Substitutions in an antibody Fv against ribosomal protein L4

The target was a ribosomal protein of the L4 family (UniProt O46895). Its modelled site was a mostly helical surface, with neighboring loops and strands, where basic side chains sat among leucines and tyrosines.

Target sequence: MGSNKIKNLVQYEIQDFVSLNKMDTKSHDSLNLNVSKKSRYLLHRVLTNQLINNRSGNACTKTRSEVEGGGKKPWKQKGTGNARAGSSNSPLWKGGGVTFGPKPRTFSNKTNKKERLLALTTALYLKSNNTKVINLDNLDFTNLKTRDLVIKCSNLIENYKKDQKILFVAEPTASGLWRYVKNISNVDLIYTTGLDLKKILQAHHIIFTCKALNDVKEVFNEQ

Starting Fv: VH: EVQLVESGGGLVKPGGSLRLSCAASGFTFDDYYMHWVRQAPGKGLEWVGMIVVSSGWTDYNEKFKSRFTISLDNSKNTLYLQMGSLRAEDTAVYYCARESFTLYDWGPGYYFDSWGQGTTVTVSS VL: DIVMTQSPDSLAVSLGERATISCKASQSVDYSGSSYMNWYQQKPGQPPKLLIYDASNRATGIPARFSGSGSGTDFTLTISSLEPEDFATYYCQQSSDVPYTFGQGTKLEIK

Predicted starting complex, target first:
């Protein structure tokens, strides 16, 4: 009867992105996050499976041959001393690209939906000290410049360093934000309809919009 | 270069309390999992517990969970071990150690790649 | 808790000869195709030093005479040709499940 996960309440102070820290001061919101007791192994397994699935794609035919011929191995998945000339993590899959056409697998590289969701909530909890929630209601996208966004991020994040990655998590209707984020090399954006474990893990700082936080409550509370 | 410097050890009577510190430098403290490991005189190594620096998430060897607390001060890059209700069997050198795994770099393995020199705790009447 | 049992408890070996140290785990330390078994060297008055991680990978700066092997529950550290600096105590350690646990240690002495 081992407890493989623990439910944790994380509370966030909501900040006004326009005025920074000048919200009328006391708005808070929260998430209940399930956290795996084997967090590192879960995150590694799910992330490895995500990277494999991204290369394979959903195409039925030819993506496998590209992986064999052109792909560079991600440094993050390799152990020290692995053979750079031969992939240490790929021997099981080098048999024949055609007979192993792209399709969901149910054995060595499959990740079920419950496990993927637990990885997402675990990752968000482990990064909770570096997560902010902002209110975008007062932001006028028509007059926003990329430089203004960079300045606001640097003011929002205590002890901000230029080489740190920032990930925005926004509701799908906030598509105007993407126009500015795409021009900033250390800032990325995902939508609540497409939460991405790799991007969450790579981010040094995560910024939710209030609406995005509400969206994920429904997703995470049903688990 | 990675440096971990423990301090705060000393002589304490049974039932007493002590707080150990580990000052970290030479790496981005917030990225790592940090651990306490102890070694009684002439004995082997025993894992005490850990903390994920970025979140404050802790996990403990059940043997110590009721008496020991791991905490940190991110502004000082410092890890703490608060020990209470000390017993003679808690006499040991206490090491802080950095785990290789980070949430931002999914490198190889899960091992202690850096250790401090340790601080000695003696529990004696 | 996963109990780690090393053998022998001590070993006397001549310079230039091979030393072999065994470590057995009370349950598998494998997860998702990796063996979470590490080996450390410790000299008196010093902290442990990582030699081998994930059963068989040498840490940076560790001489090629050190090698590790095994999977599941049975693991071996081999030093192929002993040098004077290799006389120390060696510990296996599992990082598969909390609490992380160490073997009781094997003291390697000059014969």
């Amino acid at each position: 009867m081992g407890s493989n996960k623990i439910k944790n309440l994380v509370q966030y102070e909501i900040q006004d992105f326009v005025s920074l820290n000048k919200m009328d001061t006391k708005s808070h919101d929260s998430l209940n996050l399930n956290v795996s007791k084997k967090s590192r192994y879960l995150l590694h397994r799910v992330l490895t499976n995500q990277l494999i699935n991204n290369r394979s794609g959903n195409a039925c035919t030819k993506t496998r041959s590209e992986v064999e011929g052109g792909g560079k191995k991600p440094w993050k998945q390799k152990g020290t001393g692995n053979a750079r000339a031969g992939s240490s993590n790929s021997p099981l899959w080098k048999g024949g690209g055609v007979t192993f056409g792209p399709k969901p697998r149910t054995f060595s590289n499959k990740t079920n939906k419950k496990e993927r969701l637990l990885a997402l909530t675990t990752a968000l909890y482990l990064k909770s000290n570096n997560t902010k929630v902002i209110n975008l209601d007062n932001l006028d996208f028509t007059n926003l410049k990329t430089r203004d966004l960079v300045i606001k991020c640097s003011n929002l994040i205590e002890n901000y360093k230029k080489d740190q990655k920032i990930l925005f998590v926004a509701e799908p209707t906030a598509s105007g934000l993407w126009r500015y984020v795409k021009n900033i090399s250390n800032v990325d954006l995902i939508y609540t309809t497409g939460l991405d474990l790799k991007k969450i893990l790579q981010a040094h700082h995560i910024i939710f919009t209030c609406k995005a936080l509400n969206d994920v409550k429904e997703v995470f509370n049903e688990q | 270069e990675v440096q971990l410097v423990e301090s705060g050890g000393g002589l304490v009577k049974p039932g007493g309390s002590l707080r150990l510190s580990c000052a970290a430098s030479g790496f981005t403290f917030d990225d790592y999992y940090m651990h306490w490991v102890r070694q009684a005189p002439g004995k082997g190594l025993e894992w005490v517990g850990m903390i994920v620096v970025s979140s404050g998430w802790t996990d403990y060897n059940e043997k110590f969970k009721s008496r020991f607390t791991i905490s940190l001060d991110n502004s000082k890059n410092t890890l703490y071990l608060q020990m209470g209700s000390l017993r003679a069997e808690d006499t040991a050198v206490y090491y802080c150690a950095r785990e290789s795994f980070t949430l931002y770099d999914w490198g190889p393995g899960y091992y202690f790649d850096s250790w401090g020199q340790g601080t000695t705790v003696t529990v004696s009447s | 808790d996963i109990v780690m049992t090393q053998s022998p408890d001590s070993l006397a070996v001549s310079l230039g000869e091979r030393a072999t140290i065994s470590c057995k785990a009370s349950q598998s330390v494998d997860y998702s195709g990796s063996s979470y078994m590490n080996w450390y060297q410790q000299k008196p008055g010093q902290p442990p030093k990582l030699l081998i991680y994930d059963a068989s990978n040498r840490a940076t700066g560790i001489p090629a005479r050190f090698s590790g092997s095994g999977s599941g529950t049975d693991f071996t550290l081999t030093i192929s040709s002993l040098e004077p600096e290799d006389f120390a105590t060696y510990y296996c350690q599992q990082s598969s499940d909390v609490p992380y646990t160490f073997g009781q240690g094997t003291k390697l002495e000059i014969k």

Binder residues are marked HC (heavy chain) or LC (light chain), and unmarked residues belong to the target. Numbering runs sequentially along each chain and follows no antibody scheme. Every structure and every effect on binding here was computed, and none was measured.

In the starting model, CDR-H2 lay against the target stretch from Tyr125 to Asn129, while CDR-H3 reached Leu47, Lys127 and the segment from Leu201 to His204. Residues from both binder chains gathered around target Arg40 and Tyr41. Each trial made one substitution in the working design, meaning the best design so far, and was compared with it.

1. HC M50T replaced a CDR-H2 methionine that had no steady contact with the target. With this modification, the binder's predicted affinity fell. The model could not place the variant reliably, so no contacts explained the loss. The shorter, branched threonine may have fitted the surrounding binder residues less well. The starting Fv remained the working design.

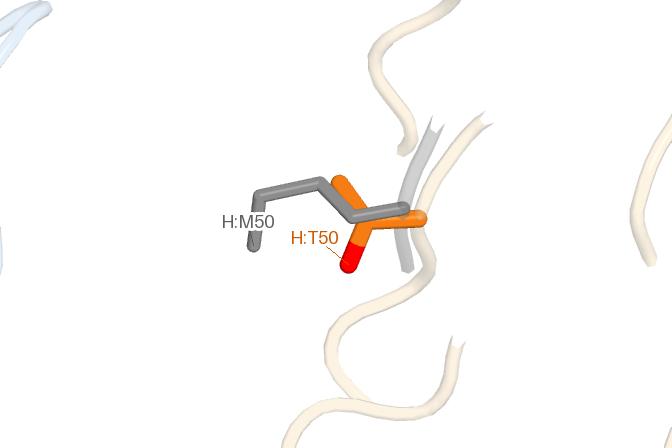
HC M50T is shown with no target residue near enough to draw, in the close-up colors of gray for the old side chain, orange for the new and blue for any target residues. Each close-up shows one of several predicted models, with close polar atoms joined by dashes; the text goes by what most predictions agree on, which may be fewer bonds.

2. HC M50E put glutamate in place of the same noncontacting methionine. In the model, it appeared to improve binding. HC Glu50 formed a salt bridge with Arg40, the pose shifted, and LC Tyr100 stopped packing against that arginine. Arg40 had already been paired with HC Glu99, and its guanidinium group can engage more than one carboxylate, so the added charge pairing was the likely benefit. This variant became the working design.

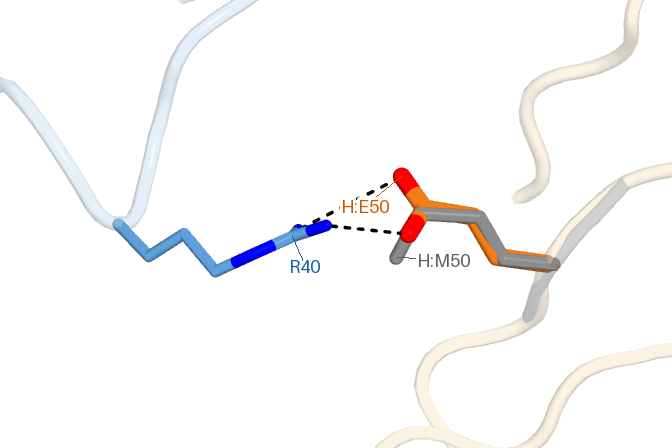
HC M50E is shown beside target Arg40, with the old binder laid onto the new pose.

3. LC S95E changed a CDR-L3 serine whose backbone hydrogen-bonded to Tyr41. According to the structural model, it greatly decreased binding. No dependable pose emerged. A backbone bond needs the loop to lie close to its partner, and a longer, charged side chain may have prevented that approach. The serine was kept.

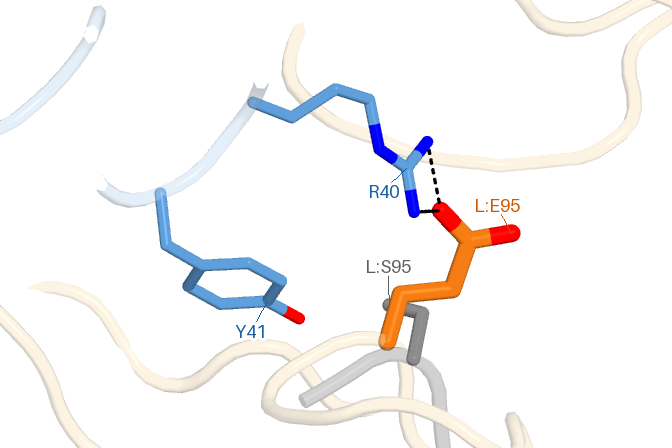
LC S95E is shown with target Arg40 and Tyr41.

4. HC E50D shortened the glutamate that formed the salt bridge with Arg40, preserving its charge. In the computational screen, it was predicted to weaken binding sharply. The complex was too uncertain to read contacts from. Aspartate is one methylene shorter, so it plausibly left a charge in the interface without the reach to pair well with Arg40. The working design retained glutamate.

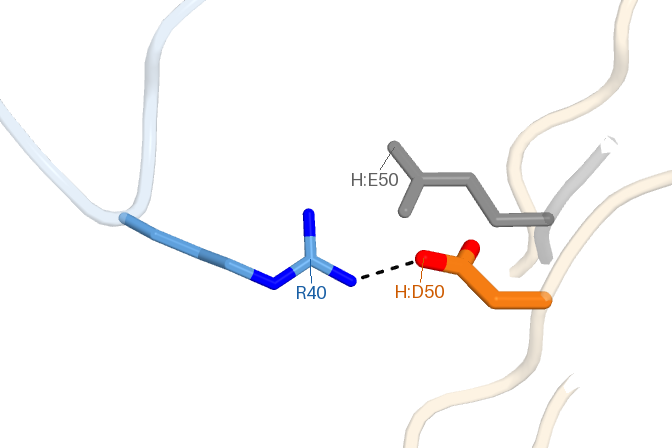
HC E50D is shown next to target Arg40.

5. LC S95Y placed an aromatic ring at the serine whose backbone bonded to Tyr41. With the binder modified this way, its computed affinity fell steeply. The model found no convincing placement for it. Since glutamate and neutral tyrosine had both fared badly, limited room seemed a better explanation than charge alone. The substitution was dropped.

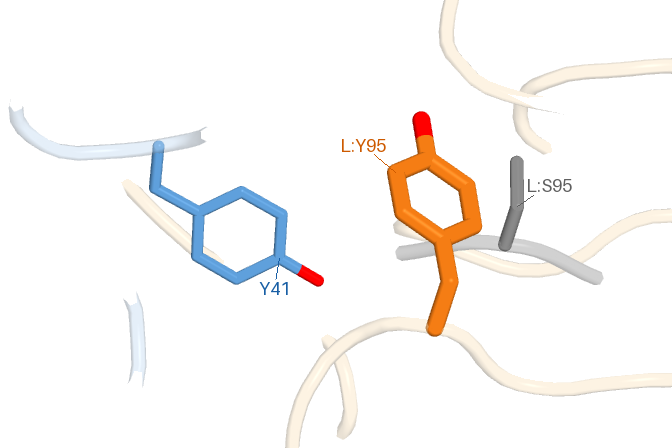
LC S95Y is shown alongside target Tyr41.

6. HC L103F exchanged a CDR-H3 leucine that rested against Leu126 for phenylalanine. It appeared to impair modelled binding severely. No trustworthy pose was available to show why. Both side chains are hydrophobic, which suggested a problem of shape, with the broad, rigid ring unable to fit where leucine had. The leucine stayed.

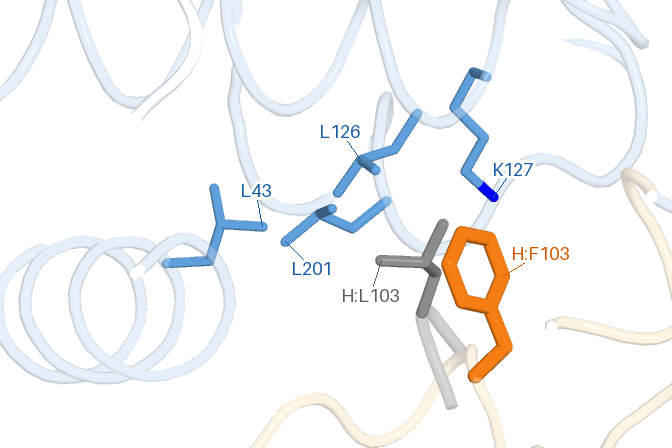
HC L103F is shown among target Leu43, Leu126, Lys127 and Leu201.

7. HC E50K reversed the charge of the glutamate paired with Arg40. According to the model, it decreased binding by a wide margin. The binding geometry was unresolved, but lysine could not have kept the salt bridge and would probably have repelled the arginine. Taken together, the variants here pointed to a preference for both negative charge and sufficient length. HC Glu50 was kept.

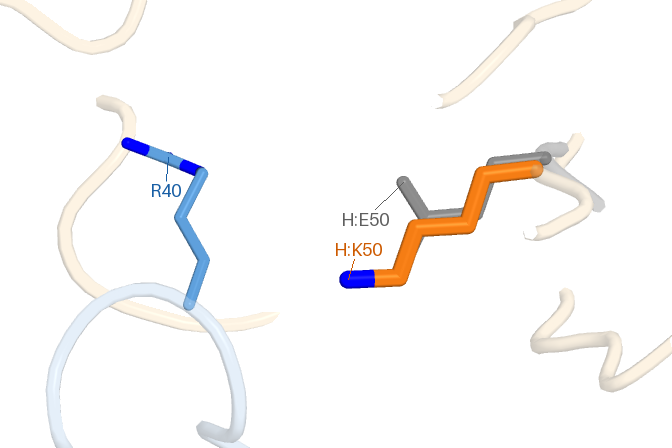
HC E50K is shown with target Arg40.

8. HC V53A trimmed a CDR-H2 valine that only grazed Asn129. The substitution was predicted to strengthen binding. In a shifted pose, the backbone of HC Ala53 hydrogen-bonded to Asn129, and HC Asp31 gained a salt bridge with Lys127. Meanwhile, HC Val52 came off Leu126, and the HC Ser54 backbone lost a hydrogen bond to Asn129. Because the new bond at alanine used the main chain, the smaller side chain probably helped by letting the loop settle differently. The substitution joined HC M50E in the working design.

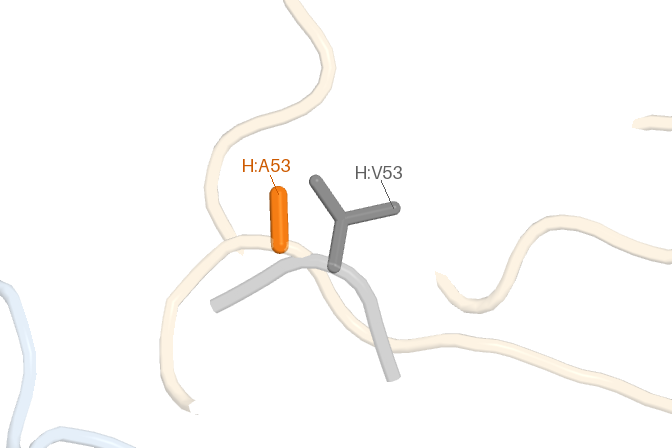
HC V53A is shown with no target residue close enough to be drawn.

9. HC V52G removed the side chain of a CDR-H2 valine that no longer touched the target consistently. The modified binder's predicted affinity dropped a long way. Its pose was uncertain, and lost contacts did not account for the result. Glycine may have made the loop too flexible or removed bulk that supported its neighbors. The working design was unchanged.

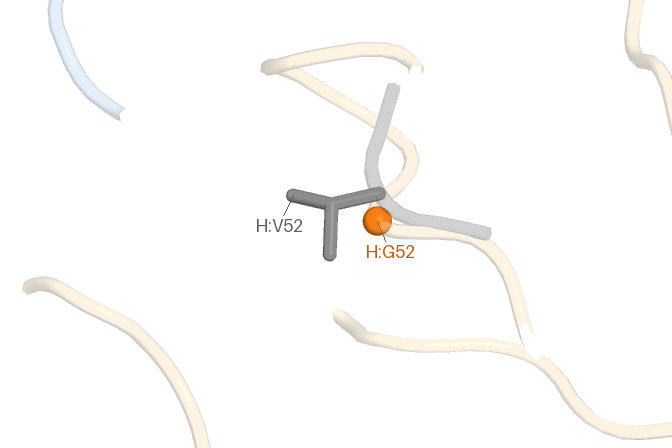
HC V52G is shown with the old binder laid onto the new pose and no target residue within drawing distance.

10. HC S54T added a methyl group to a CDR-H2 serine that hydrogen-bonded to the Leu126 backbone and made backbone-to-backbone bonds with Ser128 and Asn129. It appeared to have essentially no effect on predicted binding. Threonine kept those bonds, presumably because it preserved the hydroxyl and the local backbone shape. The pose shifted, bringing HC Tyr32 to Asn82, and HC Glu99 and HC Ser100 to Arg84. In exchange, HC Asp31 lost its salt bridge with Lys127 and LC Tyr31 its packing against Tyr41. The substitution was not carried forward.

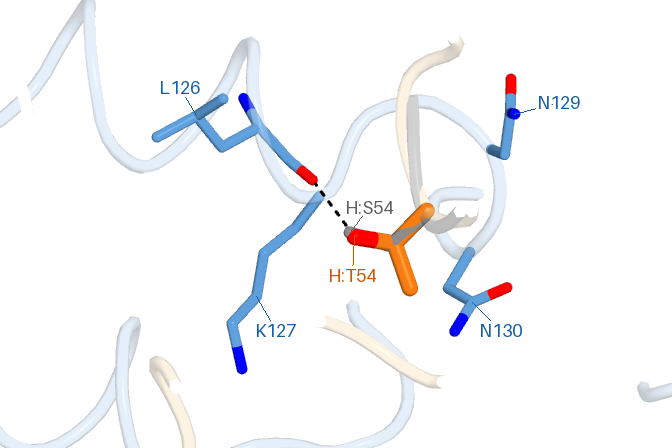
HC S54T is shown with target Leu126, Lys127, Asn129 and Asn130, with the old binder laid onto the new pose.

11. HC V52Y introduced a large aromatic side chain at the CDR-H2 valine that lacked steady target contact. According to the structural model, it increased binding. HC Tyr52 packed against Leu126. HC Ser54 gained hydrogen bonds to Asn130 and, through its backbone, to Asn129, while HC Tyr104 bonded to Lys127. The HC Asp31 salt bridge disappeared, as did the contacts of HC Ser54 and HC Trp57 with Leu126. The order of glycine, valine and tyrosine suggested that bulk was useful here, with the ring spanning a gap that valine could not. This variant became the working design.

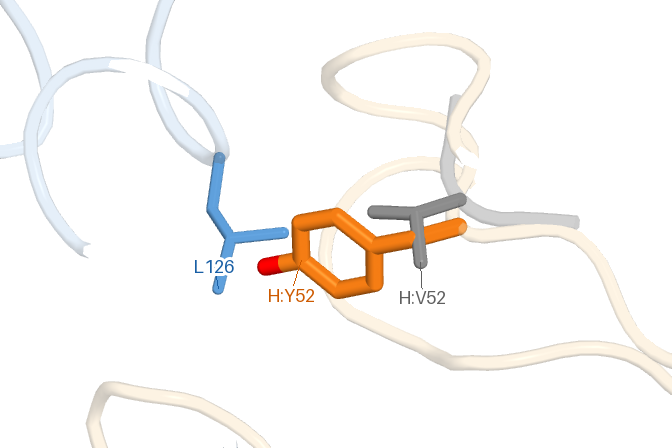
HC V52Y is shown beside target Leu126, with the old binder laid onto the new pose.

12. HC S55Y enlarged a CDR-H2 serine that nestled against Tyr125 and Leu126. In the computational screen, it was predicted to weaken binding greatly. The model did not settle on a credible complex. Serine had already been in contact with the target, so there was probably no gap for a ring to fill. The serine was retained.

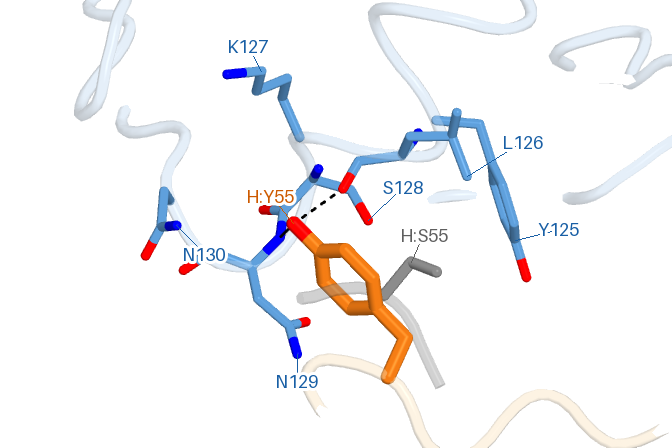
HC S55Y is shown with the target stretch from Tyr125 to Asn130.

13. LC G33Y gave a side chain to a CDR-L1 glycine that had no stable target contact. With this change, computed affinity fell. LC Tyr33 lay against Thr80, Gly81 and Asn82, and its backbone hydrogen-bonded to the latter two. As the pose shifted, HC Trp106 picked up contacts with Ala85 and Gly86. However, HC Leu103 left Leu201, and hydrogen bonds were lost from HC Tyr104 to Lys127 and from LC Tyr31 to the Tyr41 backbone. The contacts outside the main site apparently did not repay the losses within it, and glycine stayed.

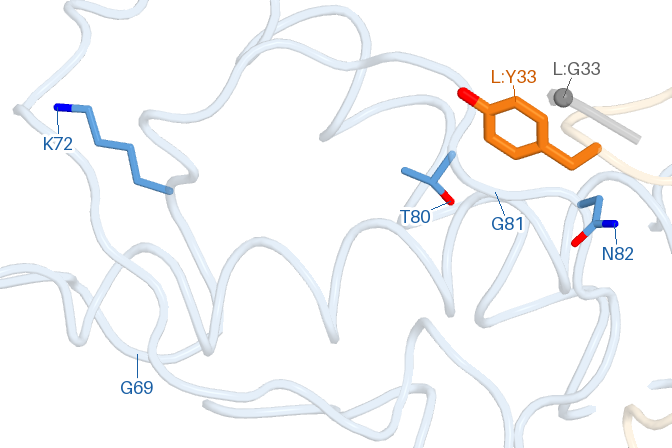
LC G33Y is shown with target Gly69, Lys72, Thr80, Gly81 and Asn82.

14. HC W106L put leucine in place of a CDR-H3 tryptophan that lay across Leu43, His44, Leu47 and Leu201. Modelled binding appeared about the same. Leucine touched the same residues, suggesting that this patch needed hydrophobic cover more than an indole ring in particular. In the shifted pose, HC Pro108 met His44 and LC Tyr31 engaged Lys38, while HC Tyr104 left Lys127 and HC Tyr110 left Tyr41. The working design kept tryptophan.

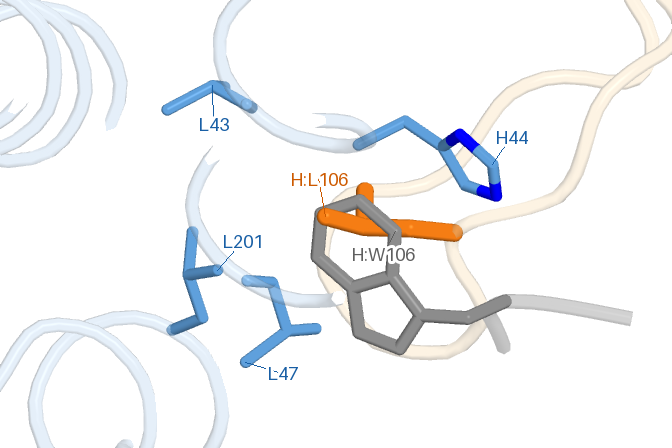
HC W106L is shown with target Leu43, His44, Leu47 and Leu201.

The best design overall came from trial 11 and carried HC M50E, HC V52Y and HC V53A, with the light chain unchanged. It was predicted to bind far better than the start, although confidence in its modelled interface was only moderate.

Final Fv: VH: EVQLVESGGGLVKPGGSLRLSCAASGFTFDDYYMHWVRQAPGKGLEWVGEIYASSGWTDYNEKFKSRFTISLDNSKNTLYLQMGSLRAEDTAVYYCARESFTLYDWGPGYYFDSWGQGTTVTVSS VL: DIVMTQSPDSLAVSLGERATISCKASQSVDYSGSSYMNWYQQKPGQPPKLLIYDASNRATGIPARFSGSGSGTDFTLTISSLEPEDFATYYCQQSSDVPYTFGQGTKLEIK

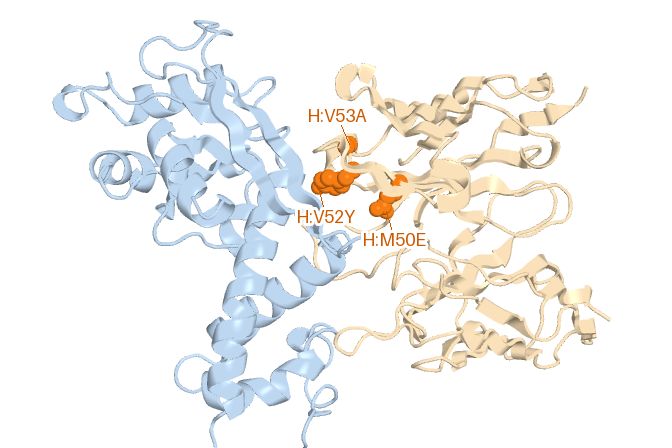
The whole final complex is shown with the target in pale blue, the binder in pale orange and the side chains that differ from the start as orange spheres.

For this target, the predictions favored acidic and aromatic side chains around Arg40. HC Glu50 and HC Glu99 supplied the salt bridges, while HC Tyr33, HC Phe101 and HC Tyr110 packed against the arginine. Next door, Tyr41 was held by HC Tyr110, LC Tyr31 and the backbone of LC Ser95.

From Tyr125 to Asn130, they favored aromatic bulk at HC Tyr52 followed by small residues at HC Ala53, HC Ser54 and HC Ser55, with threonine tolerated at HC position 54. In CDR-H3, HC position 103 suited leucine over phenylalanine, while HC position 106 accepted either tryptophan or leucine.

The predictions argued against a short or positive side chain at HC position 50, glycine at HC position 52, and large side chains at HC position 55 and LC positions 33 and 95. Added bulk seemed to pay where it filled a gap within the site, and to cost where it crowded a close contact or drew the binder away from its existing partners.